Nanobody substitutions against a thioesterase-like protein

The target is the fluoroacetyl-CoA-specific thioesterase-like domain-containing protein from Actinomycetota.

Target sequence: MSLEPGLQGSVSTVVVADNTALAQGTGPVRSLSTPAMVVLMEKAALRAIADHLPEDRATVGTHLDVSHLAPTRVGMTIKASATLTAVEGRRLLFEVSTEDEAGVVGRGTHERVVIVLEAFEHKLRNR

Starting nanobody, numbered sequentially along the chain: DVQLVESGGGLVQAGGSLRVSCAASGRTSSIEAMGWFRQAPGKEREFVAAINWKDGSTYYADSVKGRFTISRDSAKNTVYLQMNSLKPEDTAVYYCAADPYNMKIGGRPTGLFEYWGQGTQVTVSS

Every structure and binding effect here comes from computation, and none has been measured.

Q: What does R27T/L112Y/F113V/E114N do to the starting nanobody?

A: This candidate is predicted to bind much more weakly, with no reliable placement on the target. In the starting design, CDR1 Arg27 forms a salt bridge with target Asp51. In CDR3, Leu112 nestles against target Asn19, Ala36, Val39 and Leu40, the Phe113 backbone hydrogen-bonds to target Thr13, and Glu114 pairs with target Lys43 and Arg47. Removing charges and enlarging the leucine could both hurt. The start remains the incumbent, the best design so far.

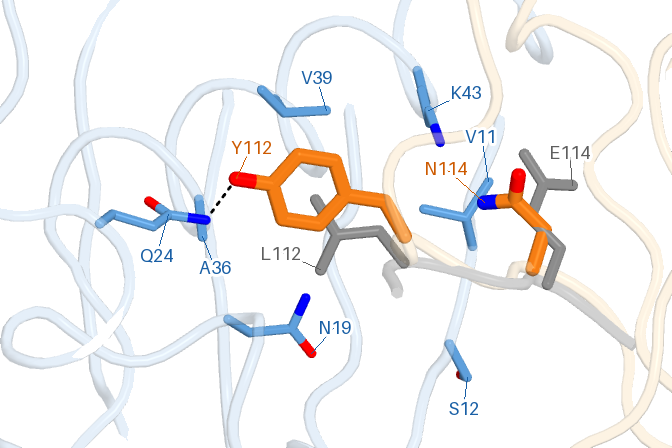
L112Y/E114N is shown with old side chains in gray, new ones in orange and target residues, including Asn19, Val39 and Lys43, in blue. These views use one predicted model apiece and draw its polar contacts as dashes; only those that persist from model to model count as bonds in the text.

Q: How does S29F/D99E/Y101Q/G111L fare?

A: It is predicted to bind more tightly and becomes the incumbent. Glu99 keeps the salt bridge to target Lys43, Gln101 loses tyrosine's packing against target Leu46, Leu111 only grazes target Asn19 where glycine made a backbone hydrogen bond, and position 29 in CDR1 stays unengaged. The nanobody also shifts, bringing its Asn102 to target Lys43 and Arg47 and its Met103 to target Leu46, while its Arg27, Arg45 and Arg108 lose contacts. No single substitution can take the credit.

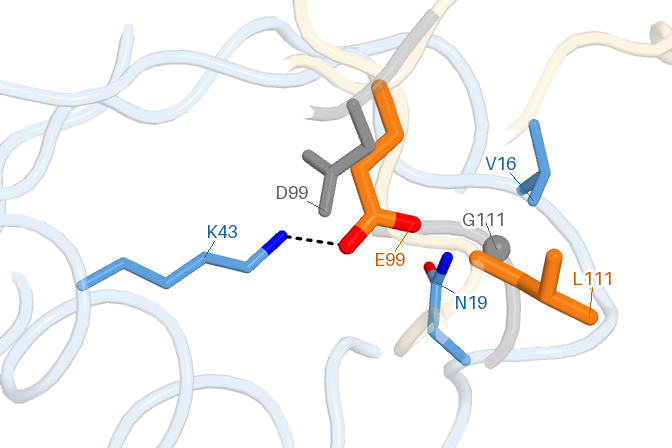
G111L/D99E appears with target Val16, Asn19 and Lys43.

Q: What happens with N102Y in CDR3?

A: Tighter binding is predicted, and the substitution is carried forward. Asn102 lies against target Lys43 and Leu46 and hydrogen-bonds to Arg47, whereas Tyr102 has no lasting partner. The binder's Met103 and Lys104 lose contacts too, so the changes at these positions do not explain the gain.

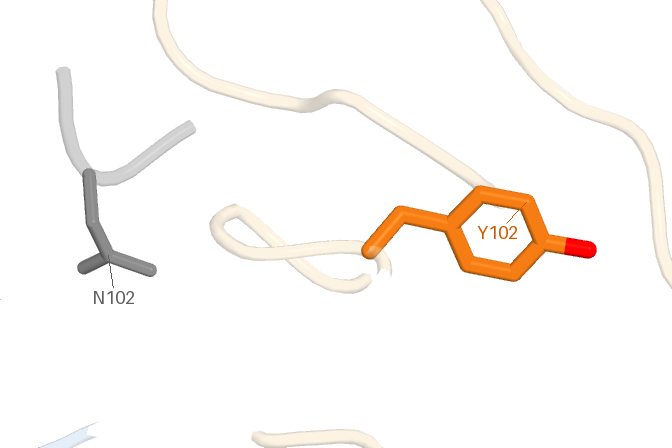
N102Y is shown with the old binder laid onto the new pose.

Q: What is the effect of I105Y/T110E/L112F/E114D, all in CDR3?

A: The candidate is predicted to bind much more weakly, and its pose is uncertain. In the incumbent, Ile105 brushes target Val39, Thr110 and Leu112 pack against it, and Glu114 pairs with target Arg47. Rings and a charge may fit poorly around that hydrophobic valine, and the shorter aspartate may not reach the arginine.

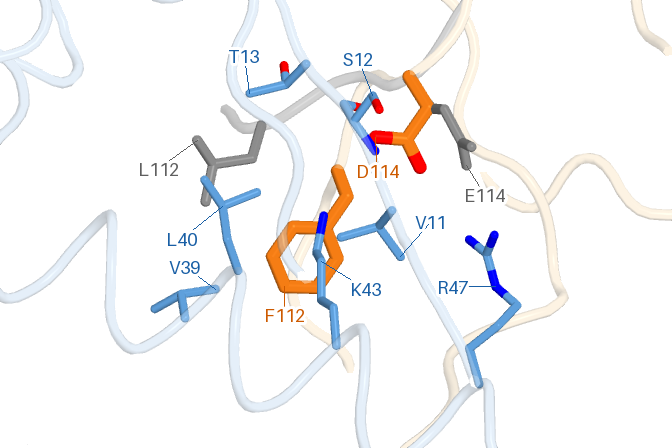
L112F/E114D is laid onto the earlier design's pose, beside target Val39, Leu40, Lys43 and Arg47.

Q: How do two CDR3 serines, P100S/I105S, compare?

A: They give a design predicted to bind more weakly, so the incumbent stays. Position 100 trades a glancing contact with target Arg47 for one with Lys43, and position 105 leaves target Val39. Binder Asp1 and Arg27 gain salt bridges, but Arg27 also approaches the like-charged target Arg47. That repulsion may contribute, as may losing binder Glu114's salt bridge and binder Trp116's packing against target Val16.

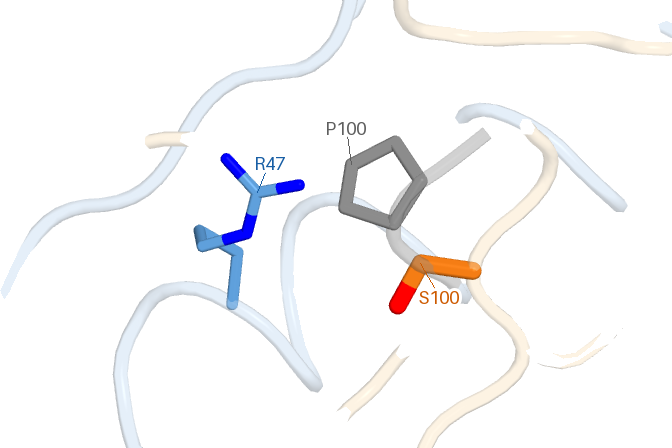
P100S is drawn beside target Arg47.

Q: What if Q101Y/L111G restores two starting residues?

A: Predicted binding is much weaker. In the incumbent, Gln101 now packs against target Lys43 and hydrogen-bonds to both it and Arg47, while Leu111 rests on target Asp18. Tyr101 holds no stable contact, and Gly111 keeps only the backbone hydrogen bond to target Asn19. A new bond from binder Tyr102 to target Arg47 apparently cannot compensate.

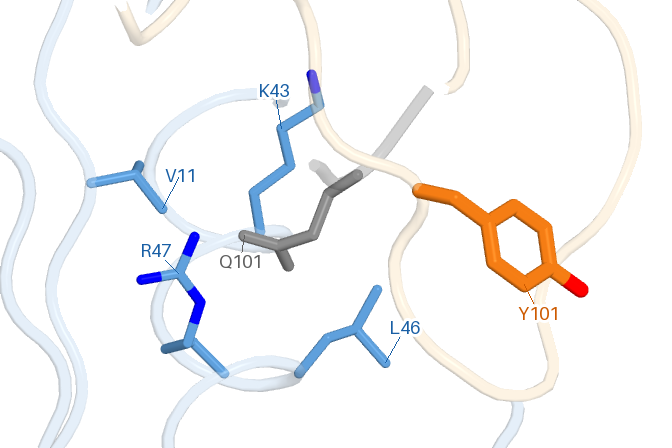
Q101Y appears with target Val11, Lys43, Leu46 and Arg47.

Q: Where does P100F/R108G, also in CDR3, leave the design?

A: It is predicted to bind much more weakly. Phe100 packs against target Arg47, which proline only skims, and neither residue at 108 engages the target consistently. The contacts do not account for the loss, though removing a proline and adding a glycine could loosen the loop.

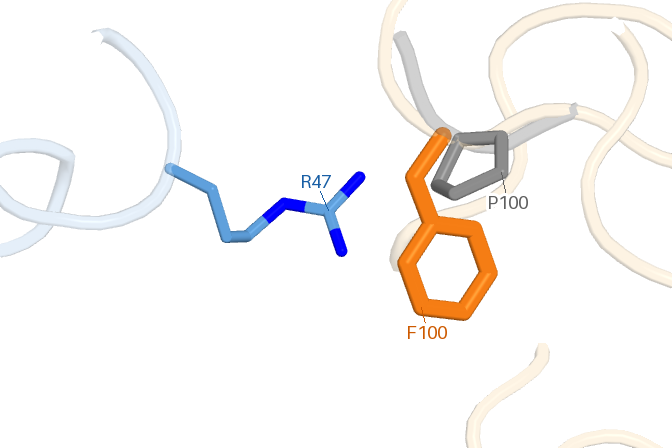
P100F is shown next to target Arg47.

Q: What follows from N52D/E99D?

A: This candidate is predicted to bind more tightly and takes over as incumbent. Position 52 in CDR2 has no persistent target contact before or after, and position 99, back to its starting aspartate, retains the salt bridge to target Lys43. A shorter acid or the added negative charge might help, but the contacts do not reveal which matters.

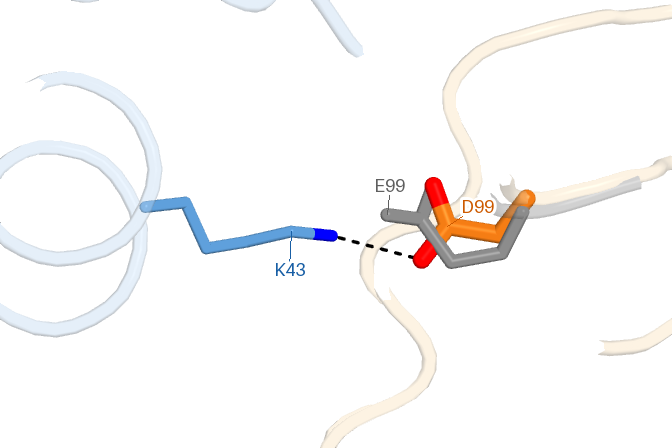
E99D is drawn with target Lys43.

Q: How does F29S/P100D/Q101F/M103R perform?

A: Much weaker binding is predicted. Asp100 gains a salt bridge to target Arg47, but Phe101 offers only packing, against target Lys43 and Leu46, in place of glutamine's hydrogen bonds. Arg103 gives up methionine's contact with target Lys43, binder Thr110 loses its backbone bond to target Asn19, and position 29 remains unengaged. The losses seem to outweigh the new charge pair.

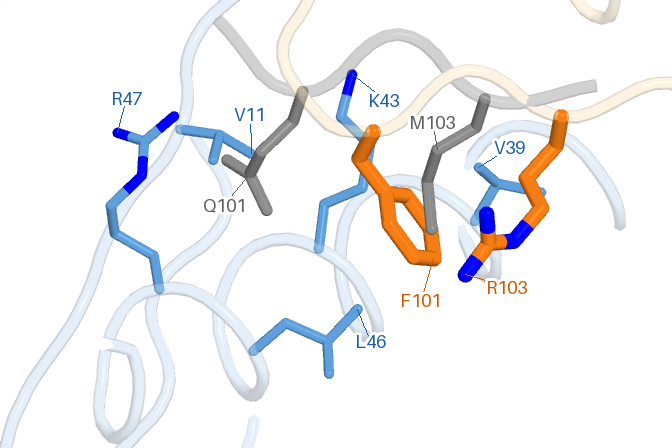
Q101F/M103R appears with target Val39, Lys43, Leu46 and Arg47.

Q: What does F113N do on its own?

A: The nanobody is predicted to bind much more weakly and finds no dependable pose. Phe113 hydrogen-bonds to target Thr13 through its backbone, which asparagine could in principle do too. The ring may therefore matter indirectly, perhaps by bracing CDR3 so that its backbone meets the target's strand.

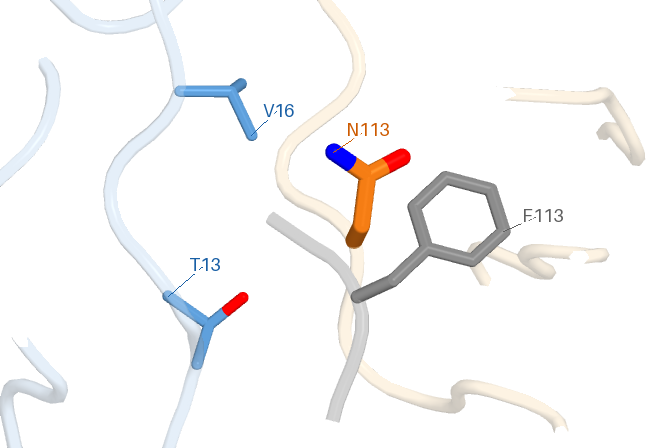
F113N is shown beside target Thr13 and Val16.

Q: What comes of T110Y/F113S?

A: The pair is predicted to bind much more weakly, leaving the complex poorly defined. Thr110 fits against target Val39 and makes a backbone hydrogen bond to Asn19, where tyrosine may be too large. Ser113 is small and polar, like the asparagine just tried, so losing the phenylalanine could be enough by itself.

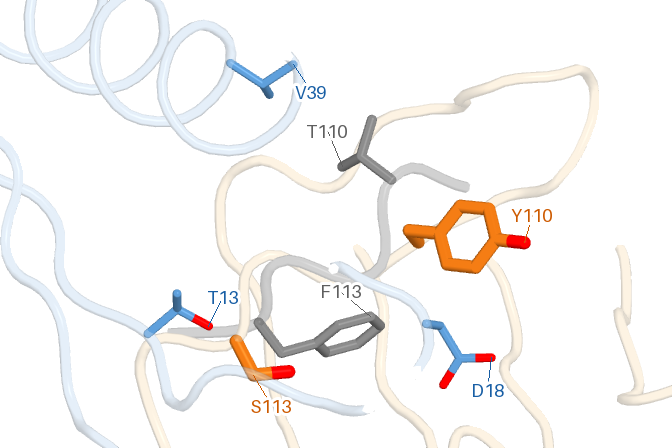
T110Y/F113S is laid onto the earlier design's pose, with target Thr13, Asp18 and Val39.

Q: How does P100V compare with the incumbent?

A: Predicted binding is essentially unchanged, and Pro100 is kept. Both residues make only light contact with target Arg47. Proline's ring thus seems dispensable here, at least when another compact, nonpolar side chain replaces it.

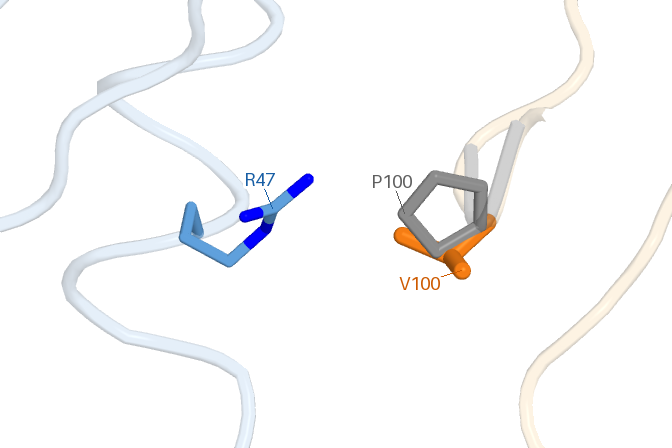
P100V appears beside target Arg47.

Q: What is the result of D99P/L112R?

A: This candidate is predicted to bind much more weakly and cannot be placed with confidence. Proline removes the acid that pairs with target Lys43, while arginine brings a long, charged side chain to leucine's place against target Val39 and Leu40. Either change could be costly, and their effects cannot be separated here.

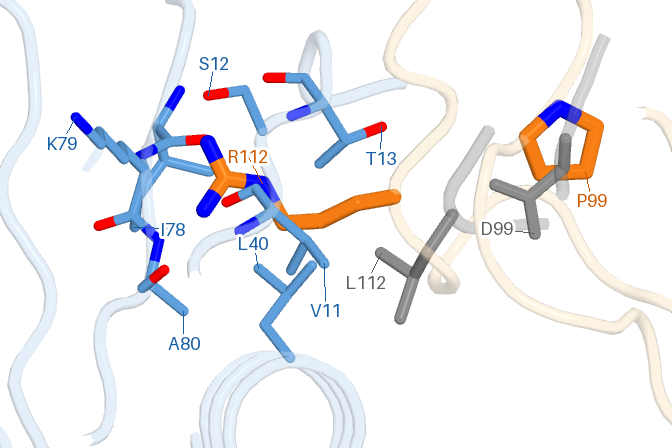
L112R/D99P is laid onto the earlier design's pose, near target Val11, Thr13, Leu40 and Ile78.

Q: How does the design respond to F29S/Q101F/M103L/I105T?

A: It is predicted to bind much more weakly. Phe101 leans on target Arg47 without glutamine's hydrogen bonds, Leu103 and Thr105 fall away from target Lys43 and Val39 respectively, and position 29 still has no regular partner. Binder Leu112 gains packing against target Ala36, which appears to be a poor exchange.

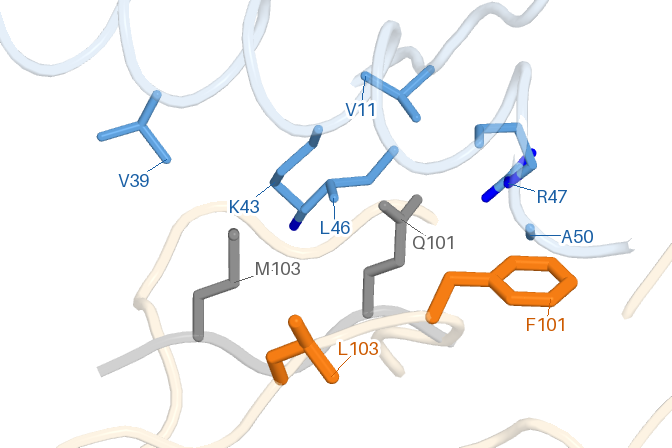
Q101F/M103L is drawn with target Val39, Lys43, Leu46 and Arg47.

Q: What does Q101W do alone?

A: Binding is predicted to be much weaker. Trp101 keeps a backbone hydrogen bond to target Lys43 and spreads across Lys43, Leu46 and Ala50. However, it loses the bonds from glutamine's side chain to the target's Lys43 backbone and Arg47. An amide that both donates and accepts hydrogen bonds seems to suit this helix better than a broad ring.

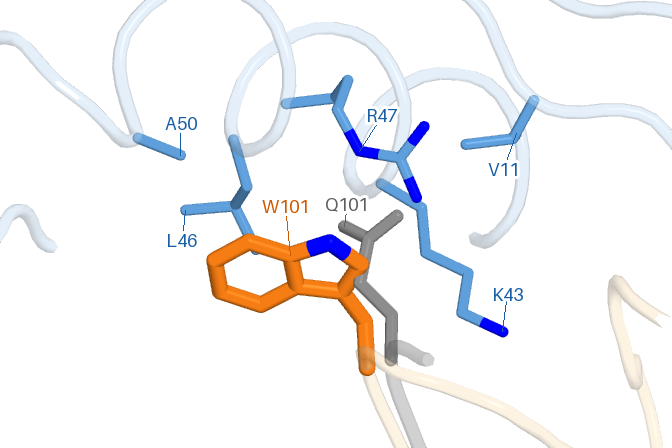
Q101W is shown with target Lys43, Leu46, Arg47 and Ala50.

Q: What about Q101I/L111G?

A: The candidate is predicted to bind much more weakly. Ile101 packs along target Lys43, Leu46 and Arg47 and keeps its backbone bond, but its side chain cannot hydrogen-bond. Gly111 loses leucine's packing against target Asp18 and merely brushes Val16 and Asn19. Both changes may contribute, despite binder Leu112 again reaching target Ala36.

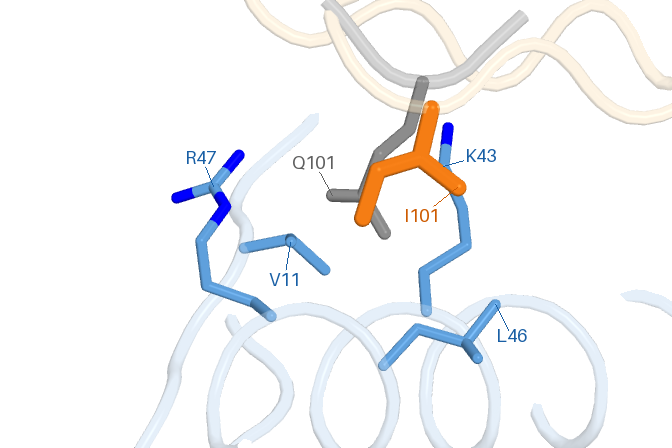
Q101I appears with target Val11, Lys43, Leu46 and Arg47.

Q: How does L111V fare by itself?

A: Weaker binding is predicted, so leucine stays. Val111 makes a backbone hydrogen bond to target Asn19 but no longer rests on Asp18, and neighbouring binder Thr110 loses its hold on target Asn19 and Val39. The shorter, beta-branched side chain may alter how this stretch of CDR3 lies.

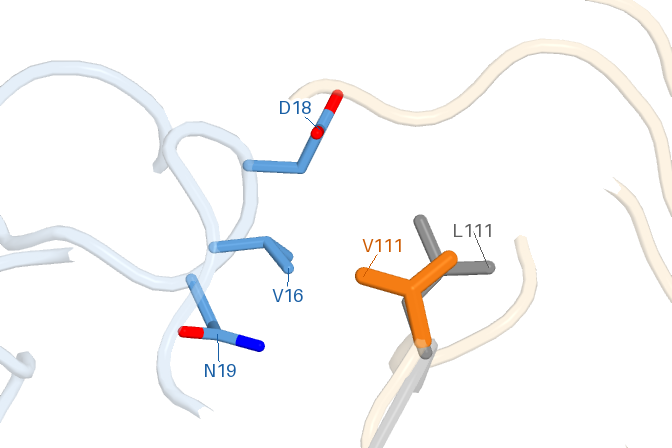
L111V is drawn beside target Val16, Asp18 and Asn19.

Q: What happens with D99V/Q101P/I105L/F113L?

A: It is predicted to bind much more weakly, with no trustworthy pose. Ile105 has only a marginal contact with target Val39, but the other substitutions remove the acid facing target Lys43, the amide bonding to the same helix and the ring at 113. Any of these could underlie the loss.

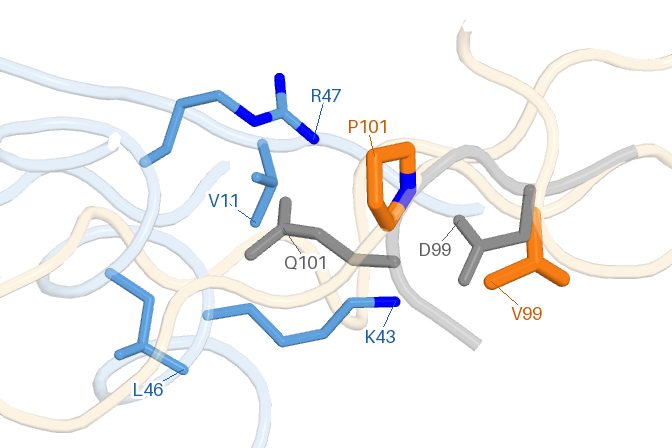
Q101P/D99V is laid onto the earlier design's pose, with target Lys43, Leu46 and Arg47.

The best design overall carries S29F/N52D/Y101Q/N102Y/G111L. It is predicted to bind much more tightly than the start, through a confidently modelled interface.

Final sequence: DVQLVESGGGLVQAGGSLRVSCAASGRTFSIEAMGWFRQAPGKEREFVAAIDWKDGSTYYADSVKGRFTISRDSAKNTVYLQMNSLKPEDTAVYYCAADPQYMKIGGRPTLLFEYWGQGTQVTVSS

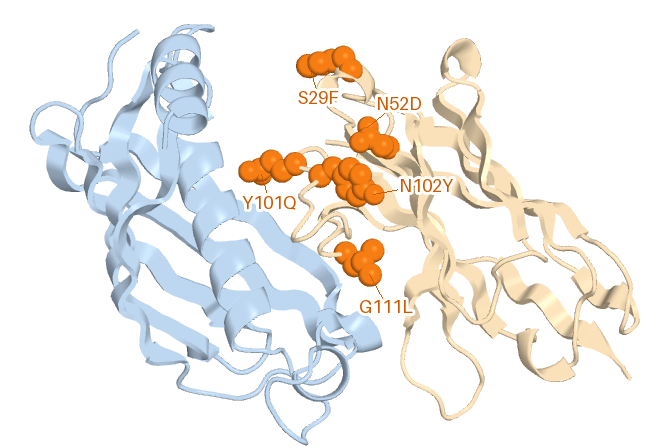
The whole final complex shows the target in pale blue and the binder in pale orange, with side chains that differ from the start as orange spheres.

The predictions favor a CDR3 that meets target Lys43 and Arg47 with polar partners: acids at 99 and 114, and glutamine at 101, with Met103 packing alongside. They also favor Thr110 and Leu112 against target Asn19 and the hydrophobic patch around Val39, leucine at 111 against target Asp18, and phenylalanine at 113, whose backbone bonds to target Thr13. The framework completes the modelled interface, with Phe37, Arg45 and Trp116 around target Val16 and Glu44 paired with target Arg30, although no candidate tests these positions. Tyrosine is favored over asparagine at 102 despite lacking a lasting contact, and position 100 accepts proline or valine.

The predictions argue against aromatic or aliphatic replacements for Gln101, shorter side chains at 111 and small polar ones at 113. Bulk or charge at 110 and 112, and loss of the acid at 99, also look unfavorable, though that evidence comes only from combined substitutions.